# Antibody mutations at the surface of TusB

A tyrosine in one of the helices of TusB, a sulfurtransferase complex subunit from Pseudomonadota, lies where the third binding loops of an antibody's heavy and light chains meet. Around it, the target offers a mix of nonpolar side chains, backbone groups and charged residues.

Target sequence: MLHIINKATPDASLEQCRTLIDPQQDAVLLMADGVLSALASYAYWPQSLAVFALSRDIEARAINAYLAPHIQIIDDAGFVALTEQHAQSISW

Starting antibody Fv: VH: EVQLQQSGAELVRPGALVKLSCKASGFTSDSYAIHWVKQRPEQGLELIGWINIENGRAIYDPKFQDKASITADTSSNTAYLQLSSLTSEDTAVYYCARAKYFFADYWGQGTTLTVSS VL: DIKMTQSPSSMSASLGESVTITCKASRDISGIFSWYQQKPWKSPKTLIYYSDKLADGVPSRFSGSGSGQDYSLTISSLESDDTATYYCLQLLSQLLTFGSGTKLELK

Predicted complex (target, then binder):
Amino acid sequence: MLHIINKATPDASLEQCRTLIDPQQDAVLLMADGVLSALASYAYWPQSLAVFALSRDIEARAINAYLAPHIQIIDDAGFVALTEQHAQSISW
Amino acid sequence: EVQLQQSGAELVRPGALVKLSCKASGFTSDSYAIHWVKQRPEQGLELIGWINIENGRAIYDPKFQDKASITADTSSNTAYLQLSSLTSEDTAVYYCARAKYFFADYWGQGTTLTVSS
Amino acid sequence: DIKMTQSPSSMSASLGESVTITCKASRDISGIFSWYQQKPWKSPKTLIYYSDKLADGVPSRFSGSGSGQDYSLTISSLESDDTATYYCLQLLSQLLTFGSGTKLELK
Repeated sequence: MLHIINKATPDASLEQCRTLIDPQQDAVLLMADGVLSALASYAYWPQSLAVFALSRDIEARAINAYLAPHIQIIDDAGFVALTEQHAQSISW
Repeated sequence: EVQLQQSGAELVRPGALVKLSCKASGFTSDSYAIHWVKQRPEQGLELIGWINIENGRAIYDPKFQDKASITADTSSNTAYLQLSSLTSEDTAVYYCARAKYFFADYWGQGTTLTVSS
Repeated sequence: DIKMTQSPSSMSASLGESVTITCKASRDISGIFSWYQQKPWKSPKTLIYYSDKLADGVPSRFSGSGSGQDYSLTISSLESDDTATYYCLQLLSQLLTFGSGTKLELK
């Protein structure tokens, strides 16, 4: 399952996303304002979870230096590959 | 509901060591950070440092690197702030807070520490 | 680290007036910025997050604006309950940084 986070709003749907994730089978993709959840001082995403962030959204917000170290930065080709690796995706 | 409950007021002598606690309850995840904030009487807020509850790794503001030790007990969801070699400059209210993207959304009630000879 | 320069340090204003408090960051912080209100003997309370979003339960007479390095809090139609100290906070870097505070008193 690929979980896609594209908003910054700290709401109940994002907390639901965190409770539904299977760290062995699932991945998280951060895009747009969703990349802000990956800032290191929040400690939001567990280190065991595969978490990806789109490079263009990271660069547009100038936050590369502040990301949690386990966040994997990917380009659009990496995004396509990630969507091909997962049979289902959910946007939150 | 999410709460941060801090330990009670402390009155200590210079040179002593103190350990303050911050117990988190109502959180839905074991992945979060607790930040410790100092406020001297009639002064502003200043970050001491923070701890990742999941892995126990602490990060300190350089001003506090030789003063403070931040630890956590994940099984009880409790963060600790230890202050050593206390002086009158350590007299302050100490807050714990969680930063949830874009803001510190939960604050403890504060612990008053008084260092008096 | 990212330094926050908050001004003014204190101000007095009359009921019903509008006031503006400013913070300048030492670098572009992309709106990852918040405003807090603190009353004596109380924990800080979030007013504004993500530079211009109202926190739940905060009256609309509070508003935030700004981008890049420059941010402001405007309080319109001042009420006596607005007597407090106001702090800005950047939440971009590994070490969160507060402004020095603005003490607001109603005449």

All structures and binding outcomes here are predicted, not measured. Numbering runs sequentially along each chain and follows no antibody scheme. Antibody residues are marked heavy or light, and all others belong to the target. Each candidate is made from the best design so far and compared with it, and mutations carry forward only where stated.

## Light S93R

Light Ser93 in CDR-L3 rests against target Tyr66. What happens when it becomes arginine?

Predicted binding is greatly reduced. No reliable pose emerges, so there are no contacts to explain the result, though a long, charged side chain may be hard to accommodate here.

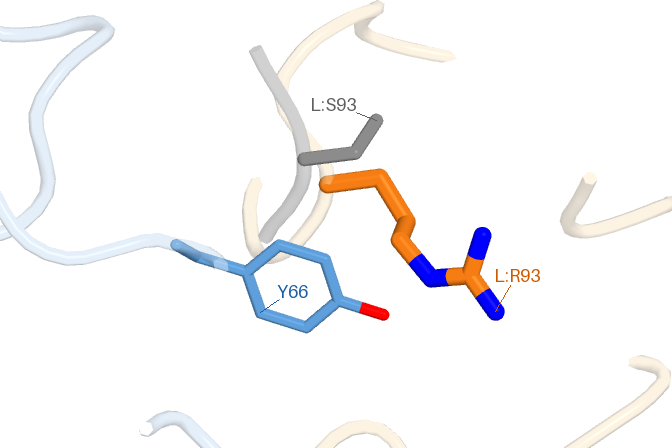
Light S93R beside target Tyr66, with the old side chain gray, the new one orange and the target blue. Only one of the repeated predictions is pictured each time, with dashes for its possible hydrogen bonds; the text follows the consensus of the predictions, so the two can differ.

## Light L91R

Light Leu91 in CDR-L3 lies against Tyr42 and hydrogen-bonds to it through its own backbone. How does arginine compare?

Predicted binding is essentially unchanged. Arginine also touches Tyr42 and hydrogen-bonds to it, so its long stem probably stands in for leucine.

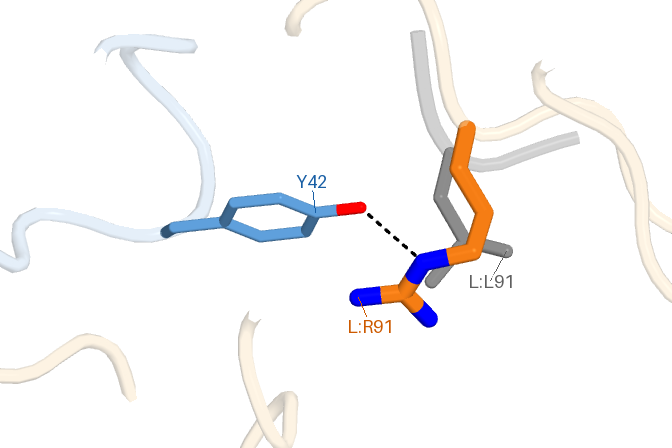
Light L91R beside target Tyr42.

## Light S30E

Light Ser30 in CDR-L1 only grazes Arg61. What does glutamate do here?

Computed binding goes up, and the mutation is kept. Light Glu30 forms a salt bridge with Arg61 and nestles against both it and Leu36. The added reach and complementary charge likely outweigh the loss of a backbone hydrogen bond between heavy Tyr32 and Ala43.

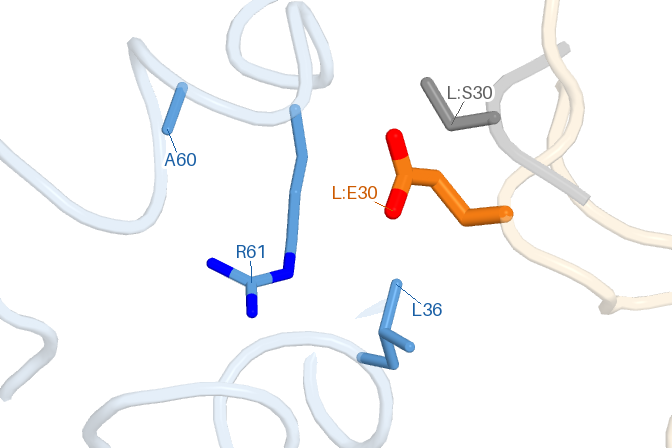
Light S30E with target Leu36, Ala60 and Arg61.

## Light E30R

Light Glu30 now contacts Leu36 and pairs with Arg61. What if arginine reverses its charge?

This candidate is predicted to bind far worse. Arginine finds a hydrogen bond to the Ala62 backbone, but the salt bridge disappears, as do hydrogen bonds from light Arg27 to the Arg61 and Ala62 backbones. A positive charge seems poorly suited to the neighborhood of Arg61.

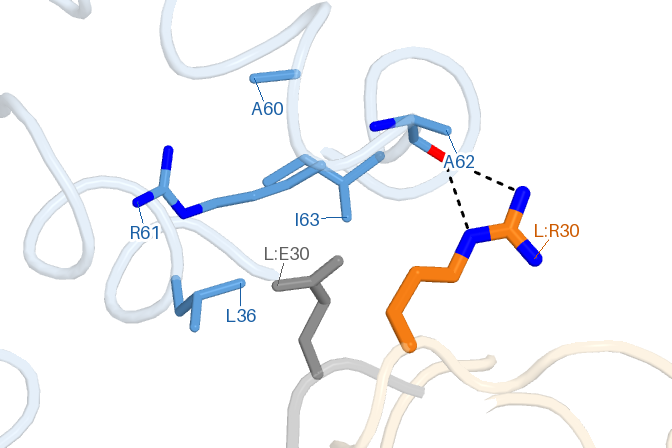
Light E30R with target Leu36, Arg61 and Ala62.

## Heavy Y101H

Heavy Tyr101 in CDR-H3 touches Ala8, Thr9, Pro10, Leu14, Ser37, Tyr42 and Tyr44, and its backbone hydrogen-bonds to Tyr42. How does histidine fare?

Computed binding drops sharply. Histidine retains only the backbone bond, and the light Glu30 salt bridge is also lost. The smaller, more polar ring apparently cannot cover the same surface.

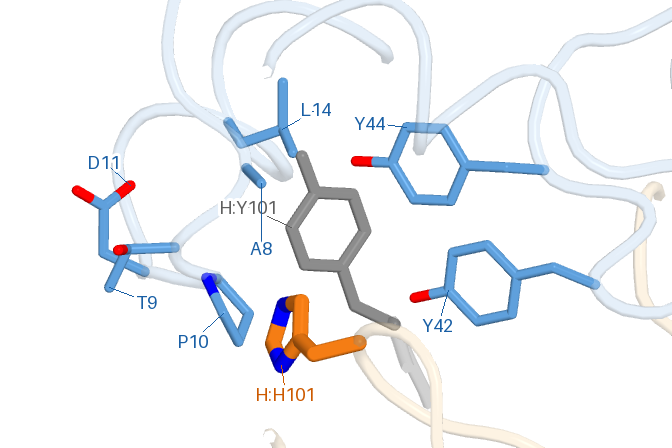
Heavy Y101H with target Pro10, Leu14, Tyr42 and Tyr44.

## Heavy Y101N

What if the same tyrosine, with its spread of contacts around Pro10 and Tyr42, becomes asparagine?

Predicted binding is much reduced, and the antibody has no dependable placement on the target. A short amide is plausibly a poor substitute for a broad aromatic face.

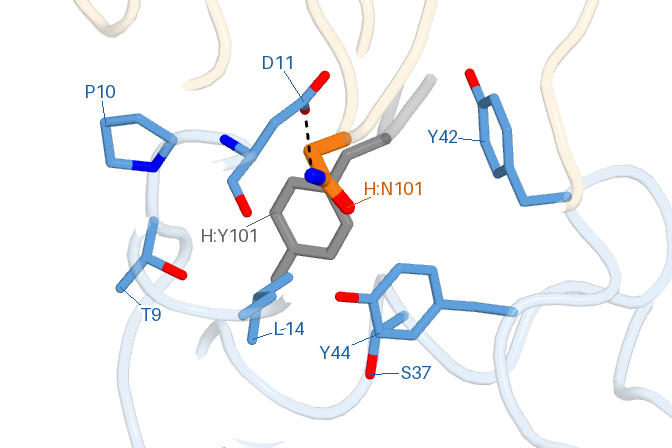
Heavy Y101N with target Pro10, Leu14, Tyr42 and Tyr44.

## Heavy S29Y + light E30D + light Y49W

Heavy Ser29 in CDR-H1 hydrogen-bonds to Arg18, light Glu30 pairs with Arg61, and light Tyr49 in the framework touches Pro10. What follows when they become tyrosine, aspartate and tryptophan, respectively?

The combination is predicted to bind worse. Neither new aromatic holds a steady target contact, and the shorter aspartate scarcely reaches Arg61. Any of these losses could contribute.

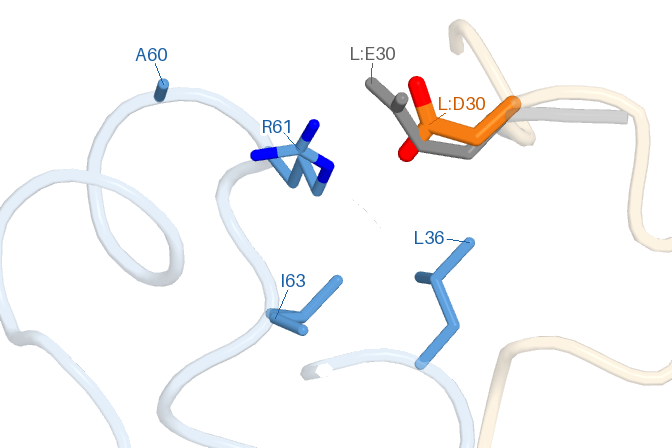
Light E30D with target Leu36, Arg61 and Ile63.

## Heavy Y101S

Heavy Tyr101 still spans the patch that includes Pro10, Leu14 and Tyr44. What is the effect of serine?

Computed binding goes down steeply. Serine keeps the Pro10 contact and the backbone bond to Tyr42 but gives up the rest. Together with histidine and asparagine, it suggests that this position needs a large ring.

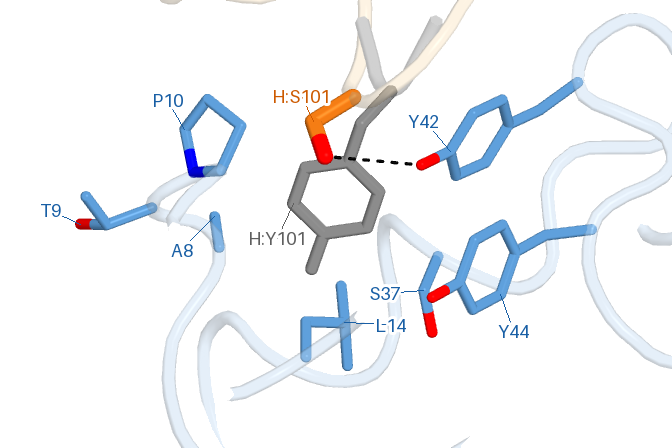
Heavy Y101S with target Pro10, Leu14, Tyr42 and Tyr44.

## Heavy A33W + heavy N52L + heavy F102L

Heavy Ala33 in CDR-H1 brushes Ser41, Tyr42 and Ala43, heavy Asn52 in CDR-H2 grazes Ala43, and heavy Phe102 in CDR-H3 lies against Ala8, Pro10 and Leu36. How do tryptophan at the first position and leucine at the others perform?

Predicted binding is reduced. Heavy Trp33 meets Ala43, heavy Leu52 has no stable contact, and heavy Leu102 touches Tyr42 instead. Hydrogen bonds from heavy Ser31 and heavy His35 to the target backbone vanish, which may matter, but no single mutation can be blamed.

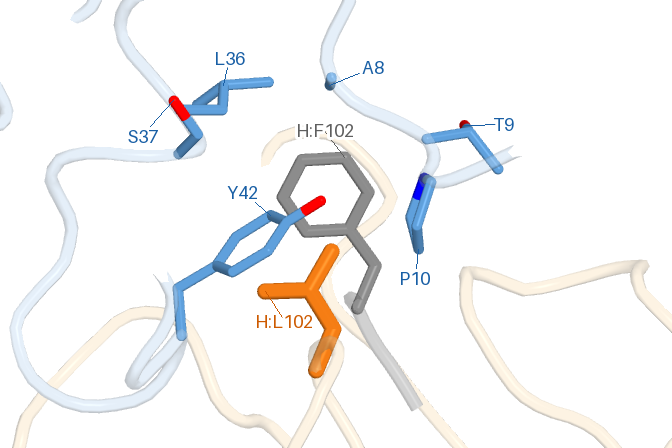
Heavy F102L with target Ala8, Pro10, Leu36 and Tyr42.

## Light Y49I

Light Tyr49 reaches Pro10 from the framework. What does isoleucine change?

The candidate is predicted to bind much worse. Isoleucine hardly meets Pro10, the pose shifts, and heavy Tyr101 loses its packing against Thr9, Ser37 and Tyr42. Aromatic rings often stack well on proline, and this one may help orient the antibody.

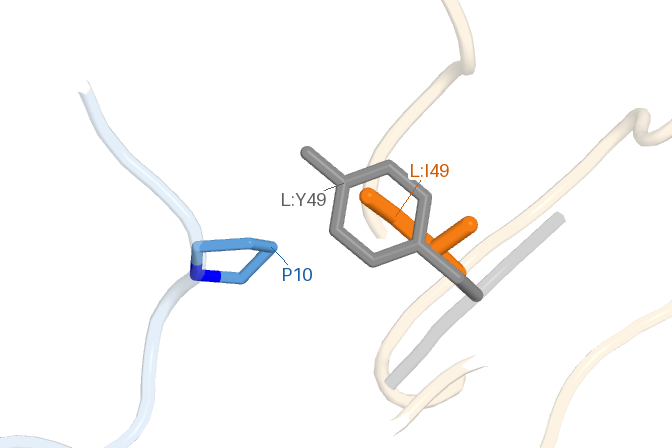
Light Y49I beside target Pro10.

## Heavy E54M

Heavy Glu54 in CDR-H2 lies along Pro46 and Gln47 and hydrogen-bonds to the Gln47 backbone. What happens with methionine?

Computed binding goes down. Methionine makes no lasting target contact, probably because it lacks the carboxylate that ties glutamate to this loop.

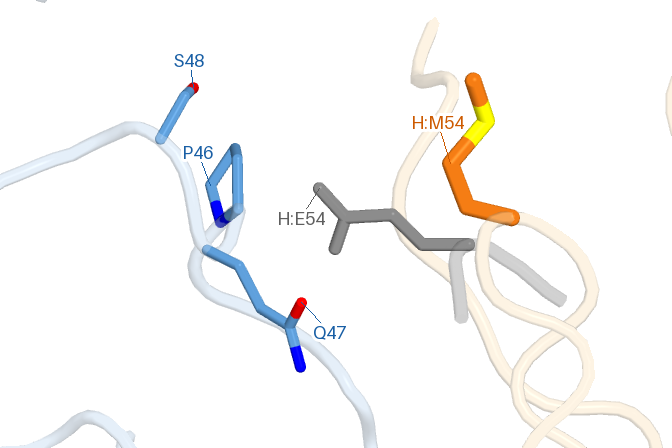
Heavy E54M with target Pro46, Gln47 and Ser48.

## Light Y50L

Light Tyr50 in CDR-L2 sits against Ala8. How does leucine compare?

It is predicted to bind worse. Leucine touches Pro10 instead, while heavy Tyr101 loses packing against Thr9 and Tyr42. The original ring may support the neighboring contacts as well as covering Ala8.

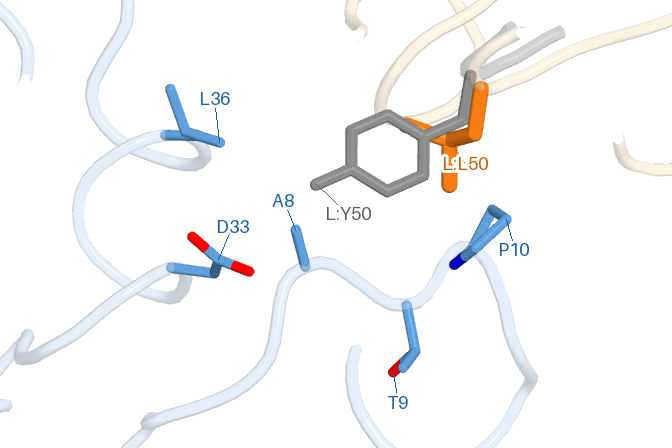
Light Y50L with target Ala8, Thr9 and Pro10.

## Heavy S31V + heavy K100V + heavy F102W

Heavy Ser31 in CDR-H1 touches Pro46 and hydrogen-bonds with Arg18 and Ala43. In CDR-H3, heavy Lys100 skims Tyr42, and heavy Phe102 contacts Ala8, Pro10 and Leu36. What comes of valine, valine and tryptophan in their places?

Predicted binding stays about the same. Heavy Val31 rests on Tyr44 and Pro46, heavy Val100 still skims Tyr42, and heavy Trp102 meets Ala8 and Thr9. New packing may offset the lost hydrogen bonds, though the individual effects cannot be separated.

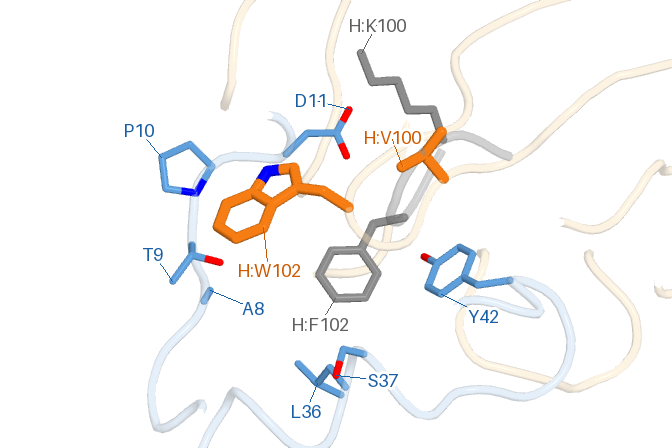
Heavy K100V + heavy F102W with target Ala8, Thr9, Pro10, Leu36 and Tyr42.

## Light S93G

Light Ser93 still rests against Tyr66. What if glycine removes its side chain?

Predicted binding is improved, and the mutation joins light S30E in the best design so far. Glycine only brushes Ser41 and Tyr66. Elsewhere, heavy Ser31 and heavy Tyr32 gain hydrogen bonds to the target backbone, while heavy Tyr101 sheds some packing. Extra room or flexibility may let the interface settle differently.

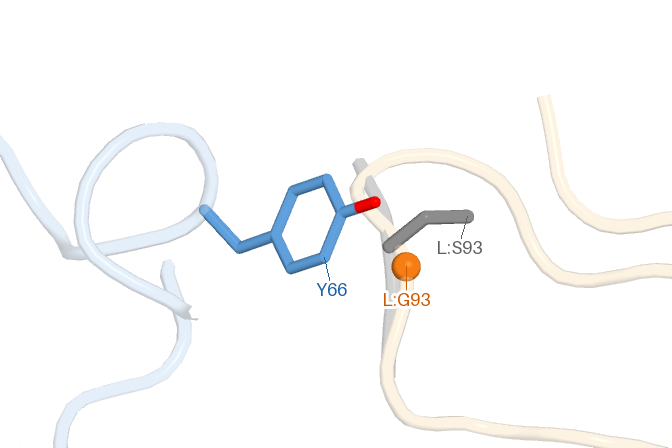
Light S93G beside target Tyr66.

## Heavy S31V + heavy A99F + light I32L

Heavy Ser31 now touches Pro46 and bonds to the Ala43 and Tyr44 backbones. Heavy Ala99 in CDR-H3 grazes Ser41 and Tyr42, and light Ile32 in CDR-L1 contacts Leu36. How do valine, phenylalanine and leucine fare, respectively?

Computed binding goes up, and all three are kept. Heavy Val31 holds the Pro46 contact and bonds to Arg18 through its backbone, while heavy Phe99 and light Leu32 make only glancing contacts. Heavy Tyr101 gains hydrogen bonds to Ser41 and the Tyr42 backbone. The benefit may therefore be indirect, and it cannot be assigned to one mutation.

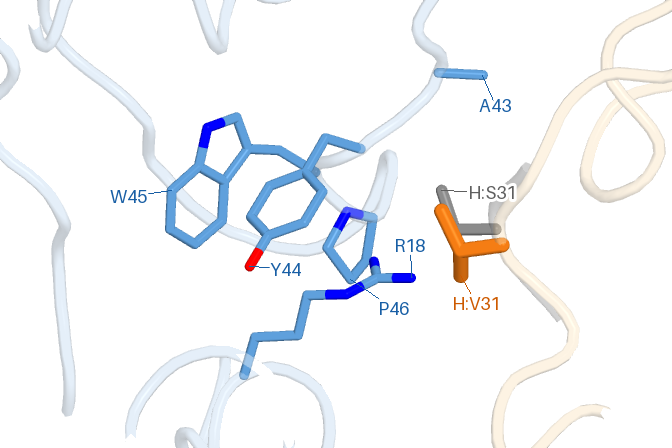
Heavy S31V with target Arg18, Ala43, Tyr44 and Pro46.

## Heavy E54Y

Heavy Glu54 retains its contact with Pro46 and its hold on Gln47. What does tyrosine do there?

Predicted binding is greatly reduced. The ring finds no steady partner, heavy Arg57 leaves Pro69, and heavy Tyr101 leaves Ser41. As with methionine, losing glutamate's hydrogen bond to the target backbone is a likely cause.

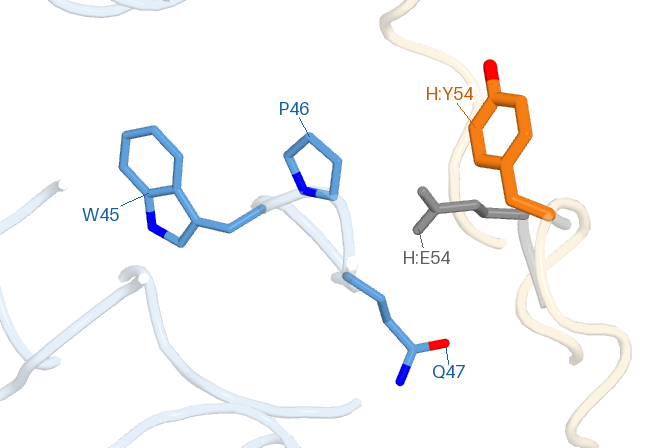
Heavy E54Y with target Trp45, Pro46 and Gln47.

## Light G93D

Light Gly93 makes only faint contact with Ser41 and Tyr66. What happens when it becomes aspartate?

Computed binding falls a long way. Aspartate does lie against Tyr66, but heavy Tyr101 loses its hydrogen bonds to Ser41 and the Tyr42 backbone. Given the arginine result, bulk or charge of either sign seems unwelcome here.

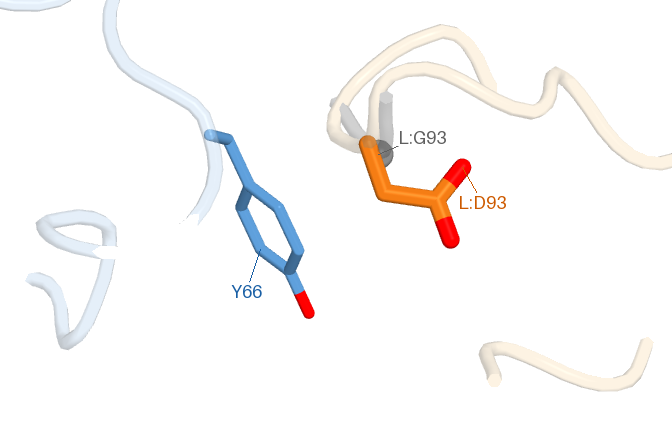
Light G93D beside target Tyr66.

## Light L92F

Light Leu92 in CDR-L3 fits against Leu39, Ile63 and Tyr66. How does phenylalanine compare on this hydrophobic patch?

The candidate is predicted to bind far worse. The ring keeps Ile63 and Tyr66 but misses Leu39, and light Ile2 and light Arg27 lose packing nearby. The patch appears to prefer leucine's branched shape to a larger, flat ring.

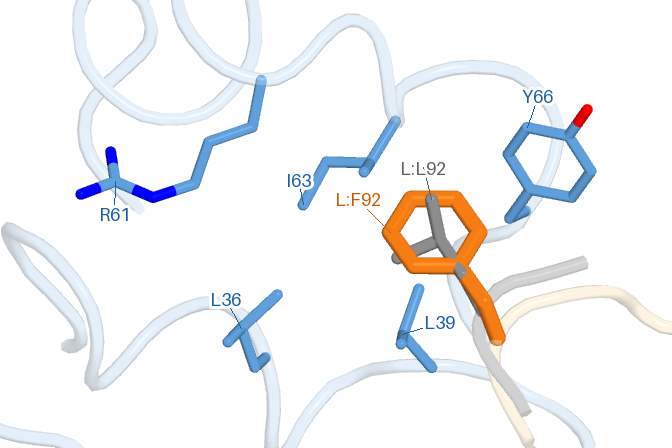
Light L92F with target Leu39, Ile63 and Tyr66.

## The resulting design and the target's preferences

The best design overall carries heavy S31V + heavy A99F + light S30E + light I32L + light S93G. It is predicted to bind far better than the starting antibody, and its interface is modelled with confidence.

Final sequence: VH: EVQLQQSGAELVRPGALVKLSCKASGFTSDVYAIHWVKQRPEQGLELIGWINIENGRAIYDPKFQDKASITADTSSNTAYLQLSSLTSEDTAVYYCARFKYFFADYWGQGTTLTVSS VL: DIKMTQSPSSMSASLGESVTITCKASRDIEGLFSWYQQKPWKSPKTLIYYSDKLADGVPSRFSGSGSGQDYSLTISSLESDDTATYYCLQLLGQLLTFGSGTKLELK

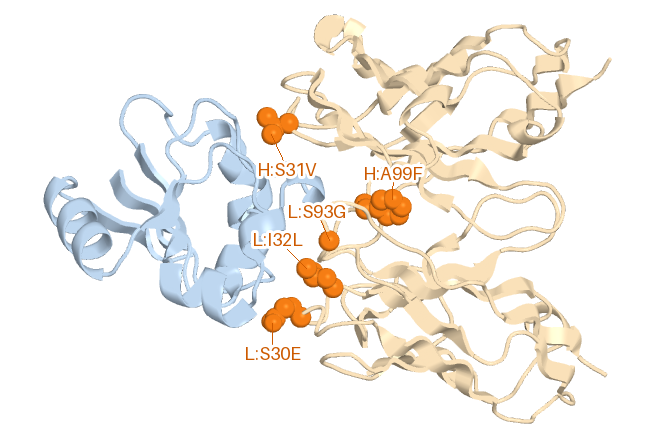
The final complex, with the target pale blue, the antibody pale orange and side chains that differ from the start as orange spheres.

At the center of the site, the predictions favor a large aromatic, heavy Tyr101, which ends up against Ser41 and Tyr42. Heavy Trp50 and heavy Phe102 add packing nearby. Toward Ala8 and Pro10, light Tyr49 and light Tyr50 are preferred to the aliphatic replacements tried, although light Tyr49 is not among the final contacts.

Around this center, the predictions favor glutamate at light position 30 to pair with Arg61, and at heavy position 54 to bond with the Gln47 backbone. Near Tyr66, they favor a branched leucine at light position 92, followed by glycine. Heavy Val31, heavy Phe99 and light Leu32 are supported only as a group.

The predictions argue against smaller polar residues at heavy position 101, methionine or tyrosine at heavy position 54, positive charge at light position 30, phenylalanine at light position 92, and charged side chains at light position 93.